# A Nanobody Against a LytTR-Type Domain

The surface covered by this nanobody belongs to an HTH LytTR-type domain-containing protein from a Flavobacteriales bacterium. It takes in two helical stretches, one carrying a pair of cysteines and the other rich in leucine, along with a short strand and neighbouring loops. All structures and binding effects described here were computed, and none was measured.

Target sequence: MMVLRAPLVLRTAHGPQLFDARTLLRFDAEDKYARATTTDGRRIVVLHPLSDLEERLCCGERIGDLLFARTHRSCIVALHHVSGMDKLRNLVFDEHPAAPLSKRAWQELADLLGSLRHRRP

Starting nanobody: QVQLVESGGGLVQAGGTLKLSCAASGSTSGIYAMAWYRQAPGKQRELVASIYILGLTKYADSVKGRFTISKDNAENTLYLRMNSLKPEDTAVYYCKAESVLRGRFYDYWGQGTQVTVSS

In silico complex, binder last:
Amino acid sequence: MMVLRAPLVLRTAHGPQLFDARTLLRFDAEDKYARATTTDGRRIVVLHPLSDLEERLCCGERIGDLLFARTHRSCIVALHHVSGMDKLRNLVFDEHPAAPLSKRAWQELADLLGSLRHRRP
Amino acid sequence: QVQLVESGGGLVQAGGTLKLSCAASGSTSGIYAMAWYRQAPGKQRELVASIYILGLTKYADSVKGRFTISKDNAENTLYLRMNSLKPEDTAVYYCKAESVLRGRFYDYWGQGTQVTVSS
Repeated sequence: MMVLRAPLVLRTAHGPQLFDARTLLRFDAEDKYARATTTDGRRIVVLHPLSDLEERLCCGERIGDLLFARTHRSCIVALHHVSGMDKLRNLVFDEHPAAPLSKRAWQELADLLGSLRHRRP
Repeated sequence: QVQLVESGGGLVQAGGTLKLSCAASGSTSGIYAMAWYRQAPGKQRELVASIYILGLTKYADSVKGRFTISKDNAENTLYLRMNSLKPEDTAVYYCKAESVLRGRFYDYWGQGTQVTVSS
């Protein structure tokens, strides 16, 4: 039996679906909605624009040990899954394509990501 | 370990303006959210305004349009500009920081600054 530690309901084309927010890697803009990418590589269109997802995930009461941020006009990223930042100022994930980061956000996120990552030497 | 020091409180007449400051020091690189709370005598502490990483803000309905939260990232200082003050705004105002360090999450509070609005 799988225990969901961070339940989050998102609407999909097949109705509401329950996700474990710990498994959500990023959301990318797709027309008027967004595409969620999971840590195991599934890509699911959710019937929520990024602005609604930003309000639900990026402010207010924090979901457990999870931090989401609108890192680019077209992308919300789960910062707790970011493994680094590359020389082109993209956010790097293990075994997934890099996510864009606005030039303006670079400095603020670099410091924060360091604080999130120091759990492993 | 984050230390927060508020300043800028005081006595002001109704309709007046005050600007509160909260200087953050210590391990500030992990701060991802800061907020102002207030507590009037006999009441529970309530959120006034918050600011999140990359500049997203929220306000309590009772202060929308009158108060503005902002942060100077270079100085690690949180501000609250309070316009059109009312006697109901009288309270001790507290600065809060939410931080992550080595993957663990911490809340830090300042000691508060008194704001008194006379009629």

Numbering runs sequentially along each chain and follows no antibody scheme. Every mutation was made in the nanobody, and each round was compared with the incumbent, the best design up to that point.

## Round 1: F105R

Following F105R, the nanobody was predicted to bind more weakly. F105, in CDR3, had rested against the target's loop residues R62, D65 and L67. Arginine kept these neighbours and hydrogen-bonded to the backbone of target L66, but brought its positive charge close to R62.

The binder's E98 and D107 gained salt bridges to R62, while its G103 lost a backbone hydrogen bond to target S115. That loss and the charge repulsion may have outweighed the gains. The starting design remained the incumbent.

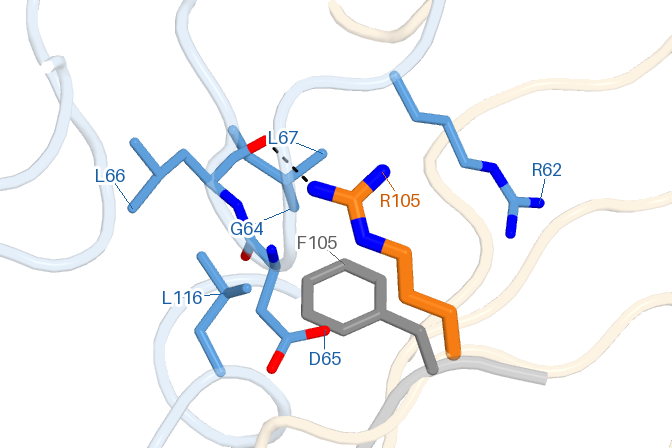
F105R near target R62, D65, L66 and L67, with the old side chain gray, the new one orange and target residues blue. In every panel, a dashed line is a polar contact in that particular model; a bond that most other predictions lack is treated as absent in the text.

## Round 2: F105S

Under F105S, computed affinity went down. Serine only grazed target R62 and D65 and no longer reached L67, and the binder's G103 again lost its bond to target S115. Since serine is uncharged, the result suggested that the broad face of the ring mattered in itself. F105 stayed.

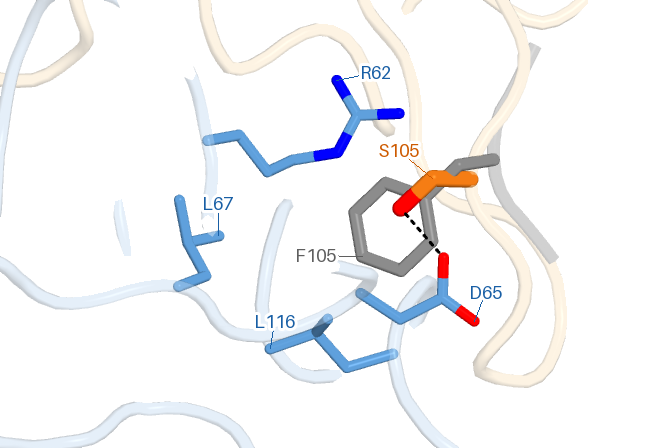
F105S beside target R62, D65 and L67.

## Round 3: L54N/L101I

L54N/L101I was a large predicted loss for binding. In CDR2, L54 had lain against target A105, E108 and L109, with its backbone hydrogen-bonded to E108. In CDR3, L101 had only brushed target S115.

The variant could not be placed reliably on the target. Trading leucine for a polar amide at a largely nonpolar contact was a plausible cause, but the two mutations were not separated. Neither was kept.

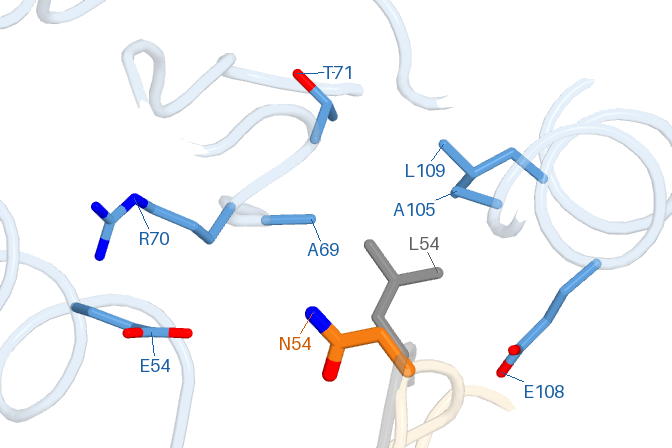
L54N, laid onto the earlier design's pose, near target A105, E108 and L109.

## Round 4: Y52L

The Y52L change hurt modelled binding. Y52, in CDR2, had touched target C59 and hydrogen-bonded to the backbone of G60. Leucine met both C58 and C59 but could not supply that bond, and the binder's L56 lost contact with C58. In this setting, extra nonpolar contact apparently did not repay those losses, and tyrosine stayed.

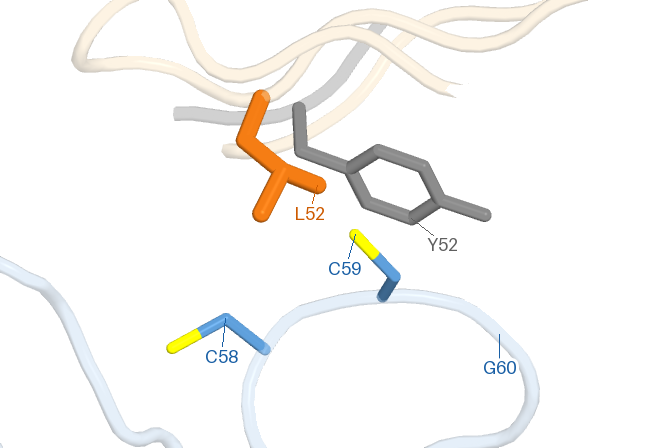
Y52L beside target C58, C59 and G60.

## Round 5: L54W/G103Y

For the L54W/G103Y variant, the predicted strength of binding shrank. Tryptophan left the helical site that leucine had occupied and lay against target C58, A69 and R70. In CDR3, tyrosine reached target H80, L116 and R117, and the backbone bond at position 103 moved from target S115 to L116.

The two bulky residues seemed to reseat the interface, with the binder's Y32 losing its packing against target R62. Neither could be blamed alone, and both were dropped.

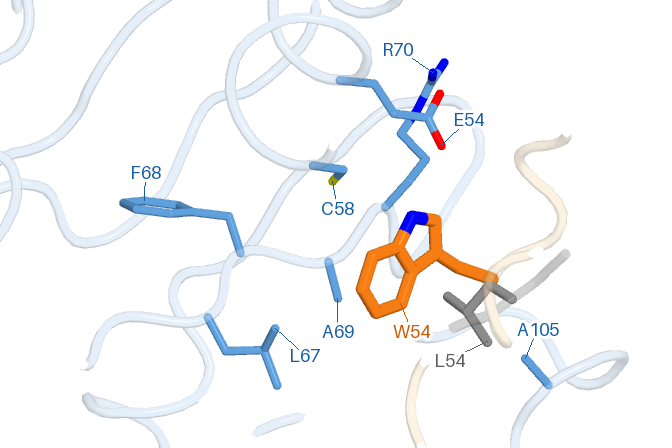
L54W among target C58, A69, R70 and A105.

## Round 6: L56S

Following L56S, the nanobody was predicted to bind more strongly. L56, in CDR2, had leaned on target E54, C58 and C59. Serine stayed against E54 and formed a hydrogen bond to it, which leucine's side chain cannot do. A small hydroxyl group probably suited this acidic neighbour better than a hydrocarbon did.

Nearby, the binder's Y52 reached target C58, and its L54 exchanged contact with target E108 for T71. The L56S design became the incumbent.

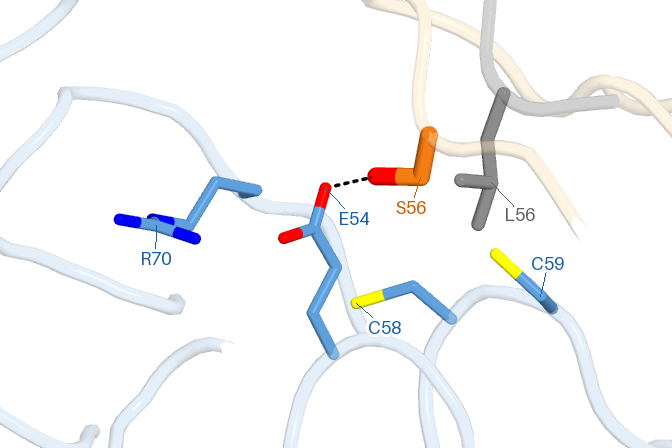
L56S beside target E54, C58 and C59.

## Round 7: A33R/I53F

Under A33R/I53F, computed affinity went up. A33, in CDR1, had made no steady contact, whereas arginine reached target C59 and hydrogen-bonded to its backbone. The binder's S50 gained a bond to that backbone too. In CDR2, I53 had touched target E108 and L112, and phenylalanine extended this to A69, L79 and L109.

The ring appeared to fill a hydrophobic patch more completely, while arginine added a polar anchor. Their separate contributions were unknown, and both were carried forward.

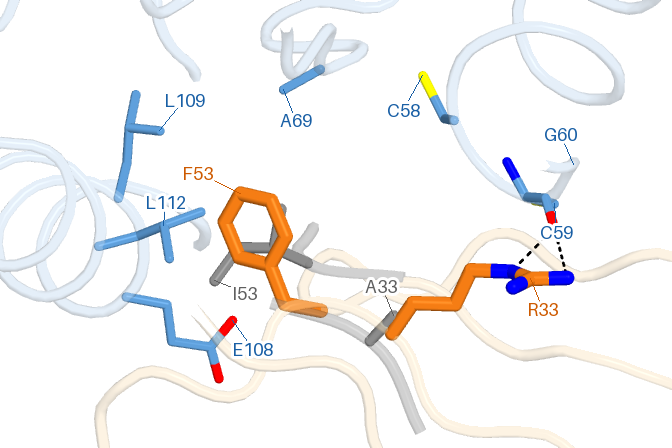
A33R and I53F with target C59, A69, E108, L109 and L112.

## Round 8: L54F

L54F was a large predicted loss for binding. In the incumbent, L54 rested on target A105, and phenylalanine spread further, over A69, R70, T71 and L109 as well. The added contacts did not explain the decline. One possibility was crowding, since the binder's adjacent F53 already occupied A69 and L109. Leucine was retained.

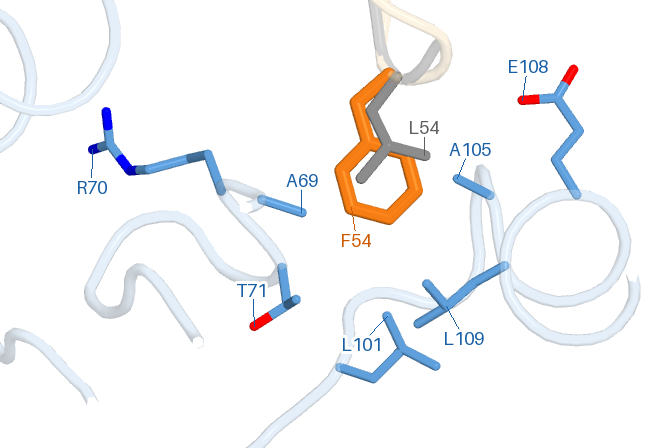
L54F among target A69, R70, T71, A105 and L109.

## Round 9: Y52S

The Y52S change helped modelled binding. By this stage Y52 lay against target C58, F68 and A69 and hydrogen-bonded to the backbone of F68. Serine gave these up and only skimmed C58 and C59, while the binder's L54 regained target T71.

With R33 and F53 in place, removing bulk may have let CDR2 settle more comfortably. Leucine had been tried before those neighbours arrived, so the preference could depend on context. Y52S joined the incumbent.

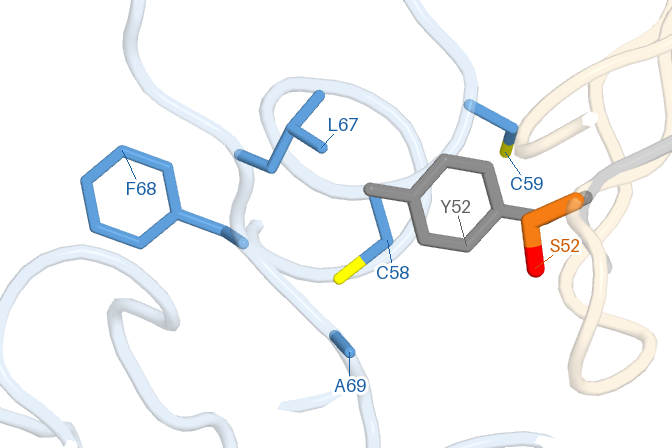
Y52S near target C58, C59, F68 and A69.

## Round 10: S29T

For the S29T variant, the predicted strength of binding persisted at about the same level. S29, in CDR1, had made only glancing contact with target D111 and S115. Threonine, larger by a methyl group, sat more firmly against D111, but this peripheral contact seemed to be worth little. The incumbent kept serine.

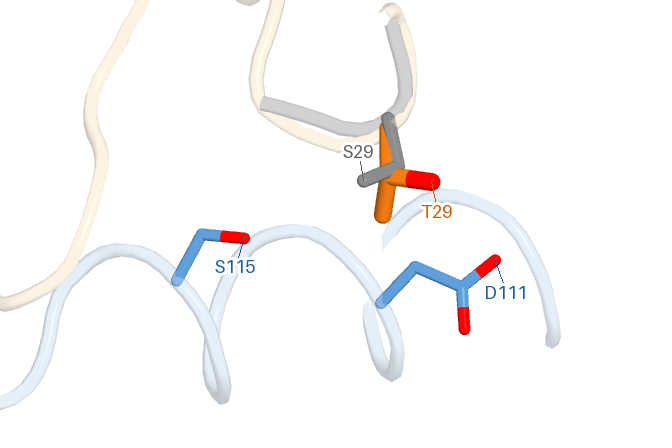
S29T beside target D111 and S115.

## Round 11: R102K

Following R102K, the nanobody was predicted to bind about as strongly as before. R102, in CDR3, had made backbone hydrogen bonds to target S115 and H118 and had lain against the similarly charged R119. Lysine kept only the bond to S115.

That main-chain link, available to either residue, was probably the useful part, and losing contact with R119 may have been offset by less repulsion. R102 stayed.

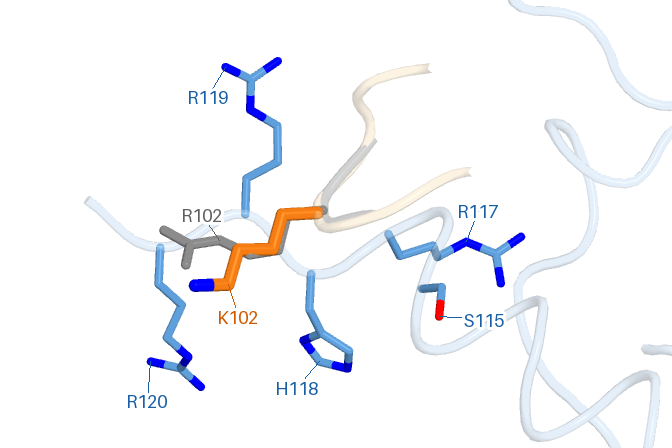
R102K near target S115, H118 and R119.

## Round 12: F105N

Under F105N, computed affinity went down. Asparagine still touched target R62 and formed a hydrogen bond to D65, but lost the ring's contact with L67. The binder's Y32 no longer lay against R62, and its R33 shifted its bonding from the target backbone at C59 to C58 and G60.

Even with a new salt bridge from binder E98 to target R62, polar interactions apparently could not replace the aromatic surface. The mutation was dropped.

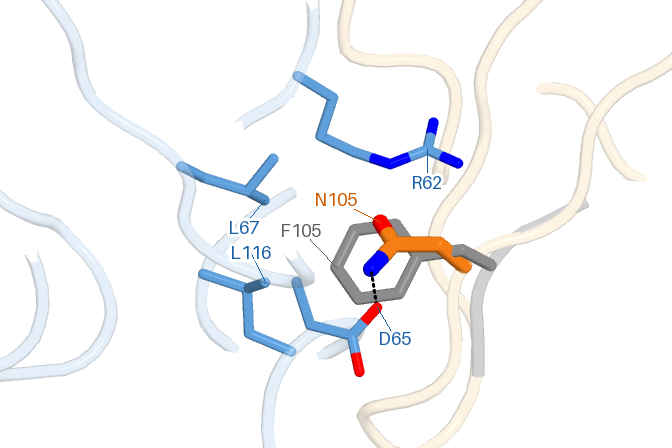
F105N beside target R62, D65 and L67.

## Round 13: S52F

S52F was a large predicted loss for binding. Where serine had scarcely met the target, phenylalanine pressed against C58 and A69. The binder's F53 lost A69, its L54 lost T71, and its framework residue N73 lost a hydrogen bond to target E108.

The ring seemed to gain its contacts at its neighbours' expense, which supported the crowding interpretation of round 9. S52 was retained.

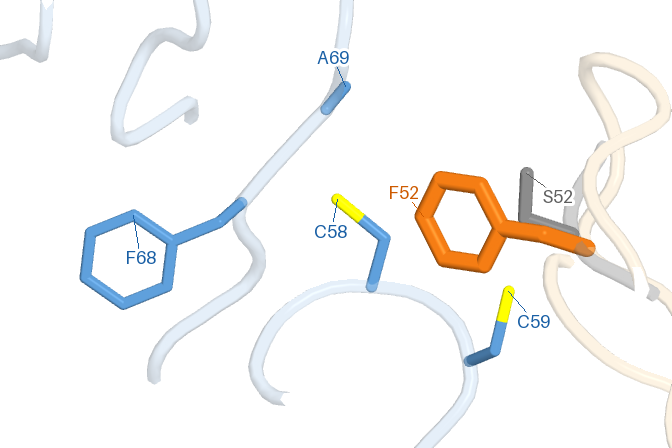
S52F among target C58, C59, F68 and A69.

## Round 14: S29T/R102K

The S29T/R102K change was roughly neutral for modelled binding. Threonine lightly touched target D111, L112 and S115, much like the serine it replaced. Lysine again preserved the backbone bond to target S115 without arginine's contacts to H118 and R119. These conservative mutations offered no more together than apart, and the incumbent stood.

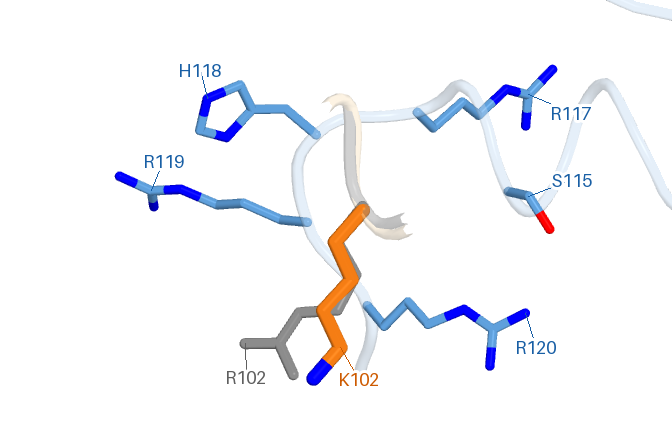
R102K in the double variant, near target S115, H118 and R119.

## Round 15: S56Y/V100N

For the S56Y/V100N variant, the predicted strength of binding shrank sharply. S56 had hydrogen-bonded to target E54 and touched C59, while V100, in CDR3, had rested on target S115 and L116. No dependable model of the new complex emerged.

Tyrosine may have been too large for the serine's site, or asparagine too polar to lie against L116. The round could not distinguish these causes, and neither mutation was kept.

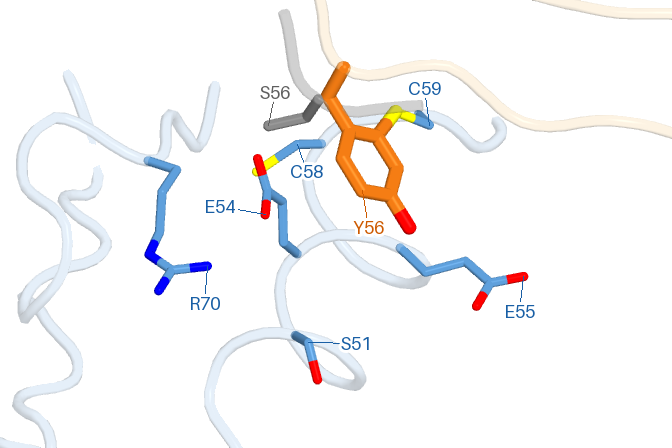
S56Y near target E54, E55, C58 and C59.

## Round 16: T57I

Following T57I, predicted binding was about as strong as before. Threonine and isoleucine at this CDR2 position both made only marginal contact with target E55 and C59, so the added hydrophobicity probably had little to act on. Binder L54 lost target T71 and binder N73 lost its bond to E108, suggesting that neither contact was decisive alone. T57 stayed.

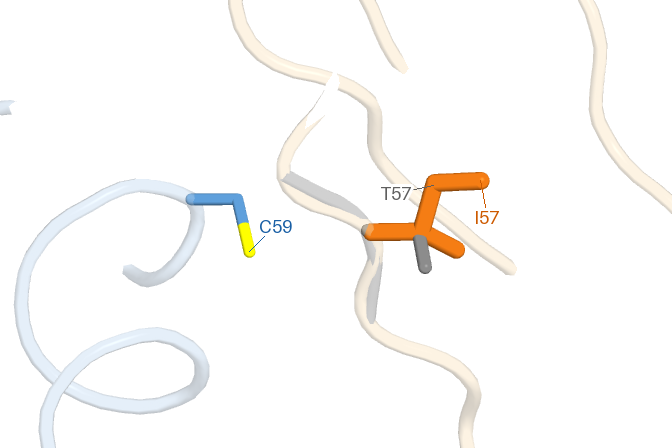
T57I beside target C59.

## Round 17: F105D

Under F105D, computed affinity went down steeply. Phenylalanine had covered target R62, D65 and L67, and the aspartate variant yielded no trustworthy binding arrangement. Although a carboxylate might pair with R62, it would also approach the acidic D65 and offer little to L67. As with arginine, serine and asparagine, the missing aromatic face was a likely cost. F105 was retained.

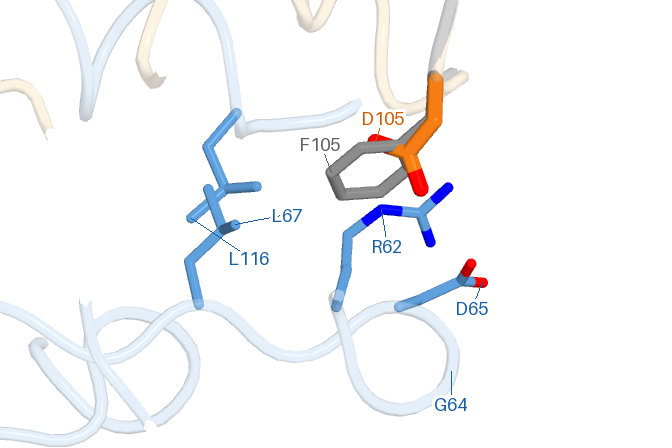
F105D, laid onto the earlier design's pose, near target R62, D65 and L67.

## The resulting design

The best design was the incumbent from round 9, carrying A33R/Y52S/I53F/L56S. It was predicted to bind far better than the starting nanobody, and its interface was modelled with confidence.

Final nanobody: QVQLVESGGGLVQAGGTLKLSCAASGSTSGIYRMAWYRQAPGKQRELVASISFLGSTKYADSVKGRFTISKDNAENTLYLRMNSLKPEDTAVYYCKAESVLRGRFYDYWGQGTQVTVSS

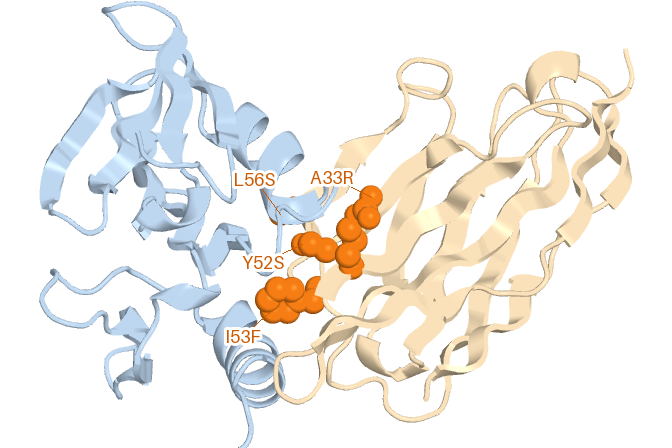
The whole final complex, with the target pale blue, the binder pale orange and side chains that differ from the start as orange spheres.

## What this target asks of a binder

The predictions favored aromatic cover at two sites. Binder F53 filled the patch formed by target A69, L79, E108, L109 and L112. Binder F105, with Y32 alongside, covered the loop around target R62 and L67, and every polar or charged replacement tried for F105 fared worse. Moderate nonpolar side chains served nearby, with binder L54 on target T71 and A105, and binder V100 on target S115 and L116.

Around the cysteine-bearing helix, the models favored hydrogen bonding. Binder S56 bonded to target E54, and binder S50 and R33 to the backbone of C59, although R33 was introduced only together with F53. The framework's K64 formed a salt bridge with target E55. Across the interface, the main chain of binder residues 102 and 103 paired with the target backbone around S115, while positions 29, 57 and 102 tolerated the modest substitutions tried.

The predictions disfavored extra bulk beside F53, where position 52 did best as serine and position 54 as leucine. They also argued against placing positive charge beside target R62 from position 105, and against adding contacts that displaced those of neighbouring residues.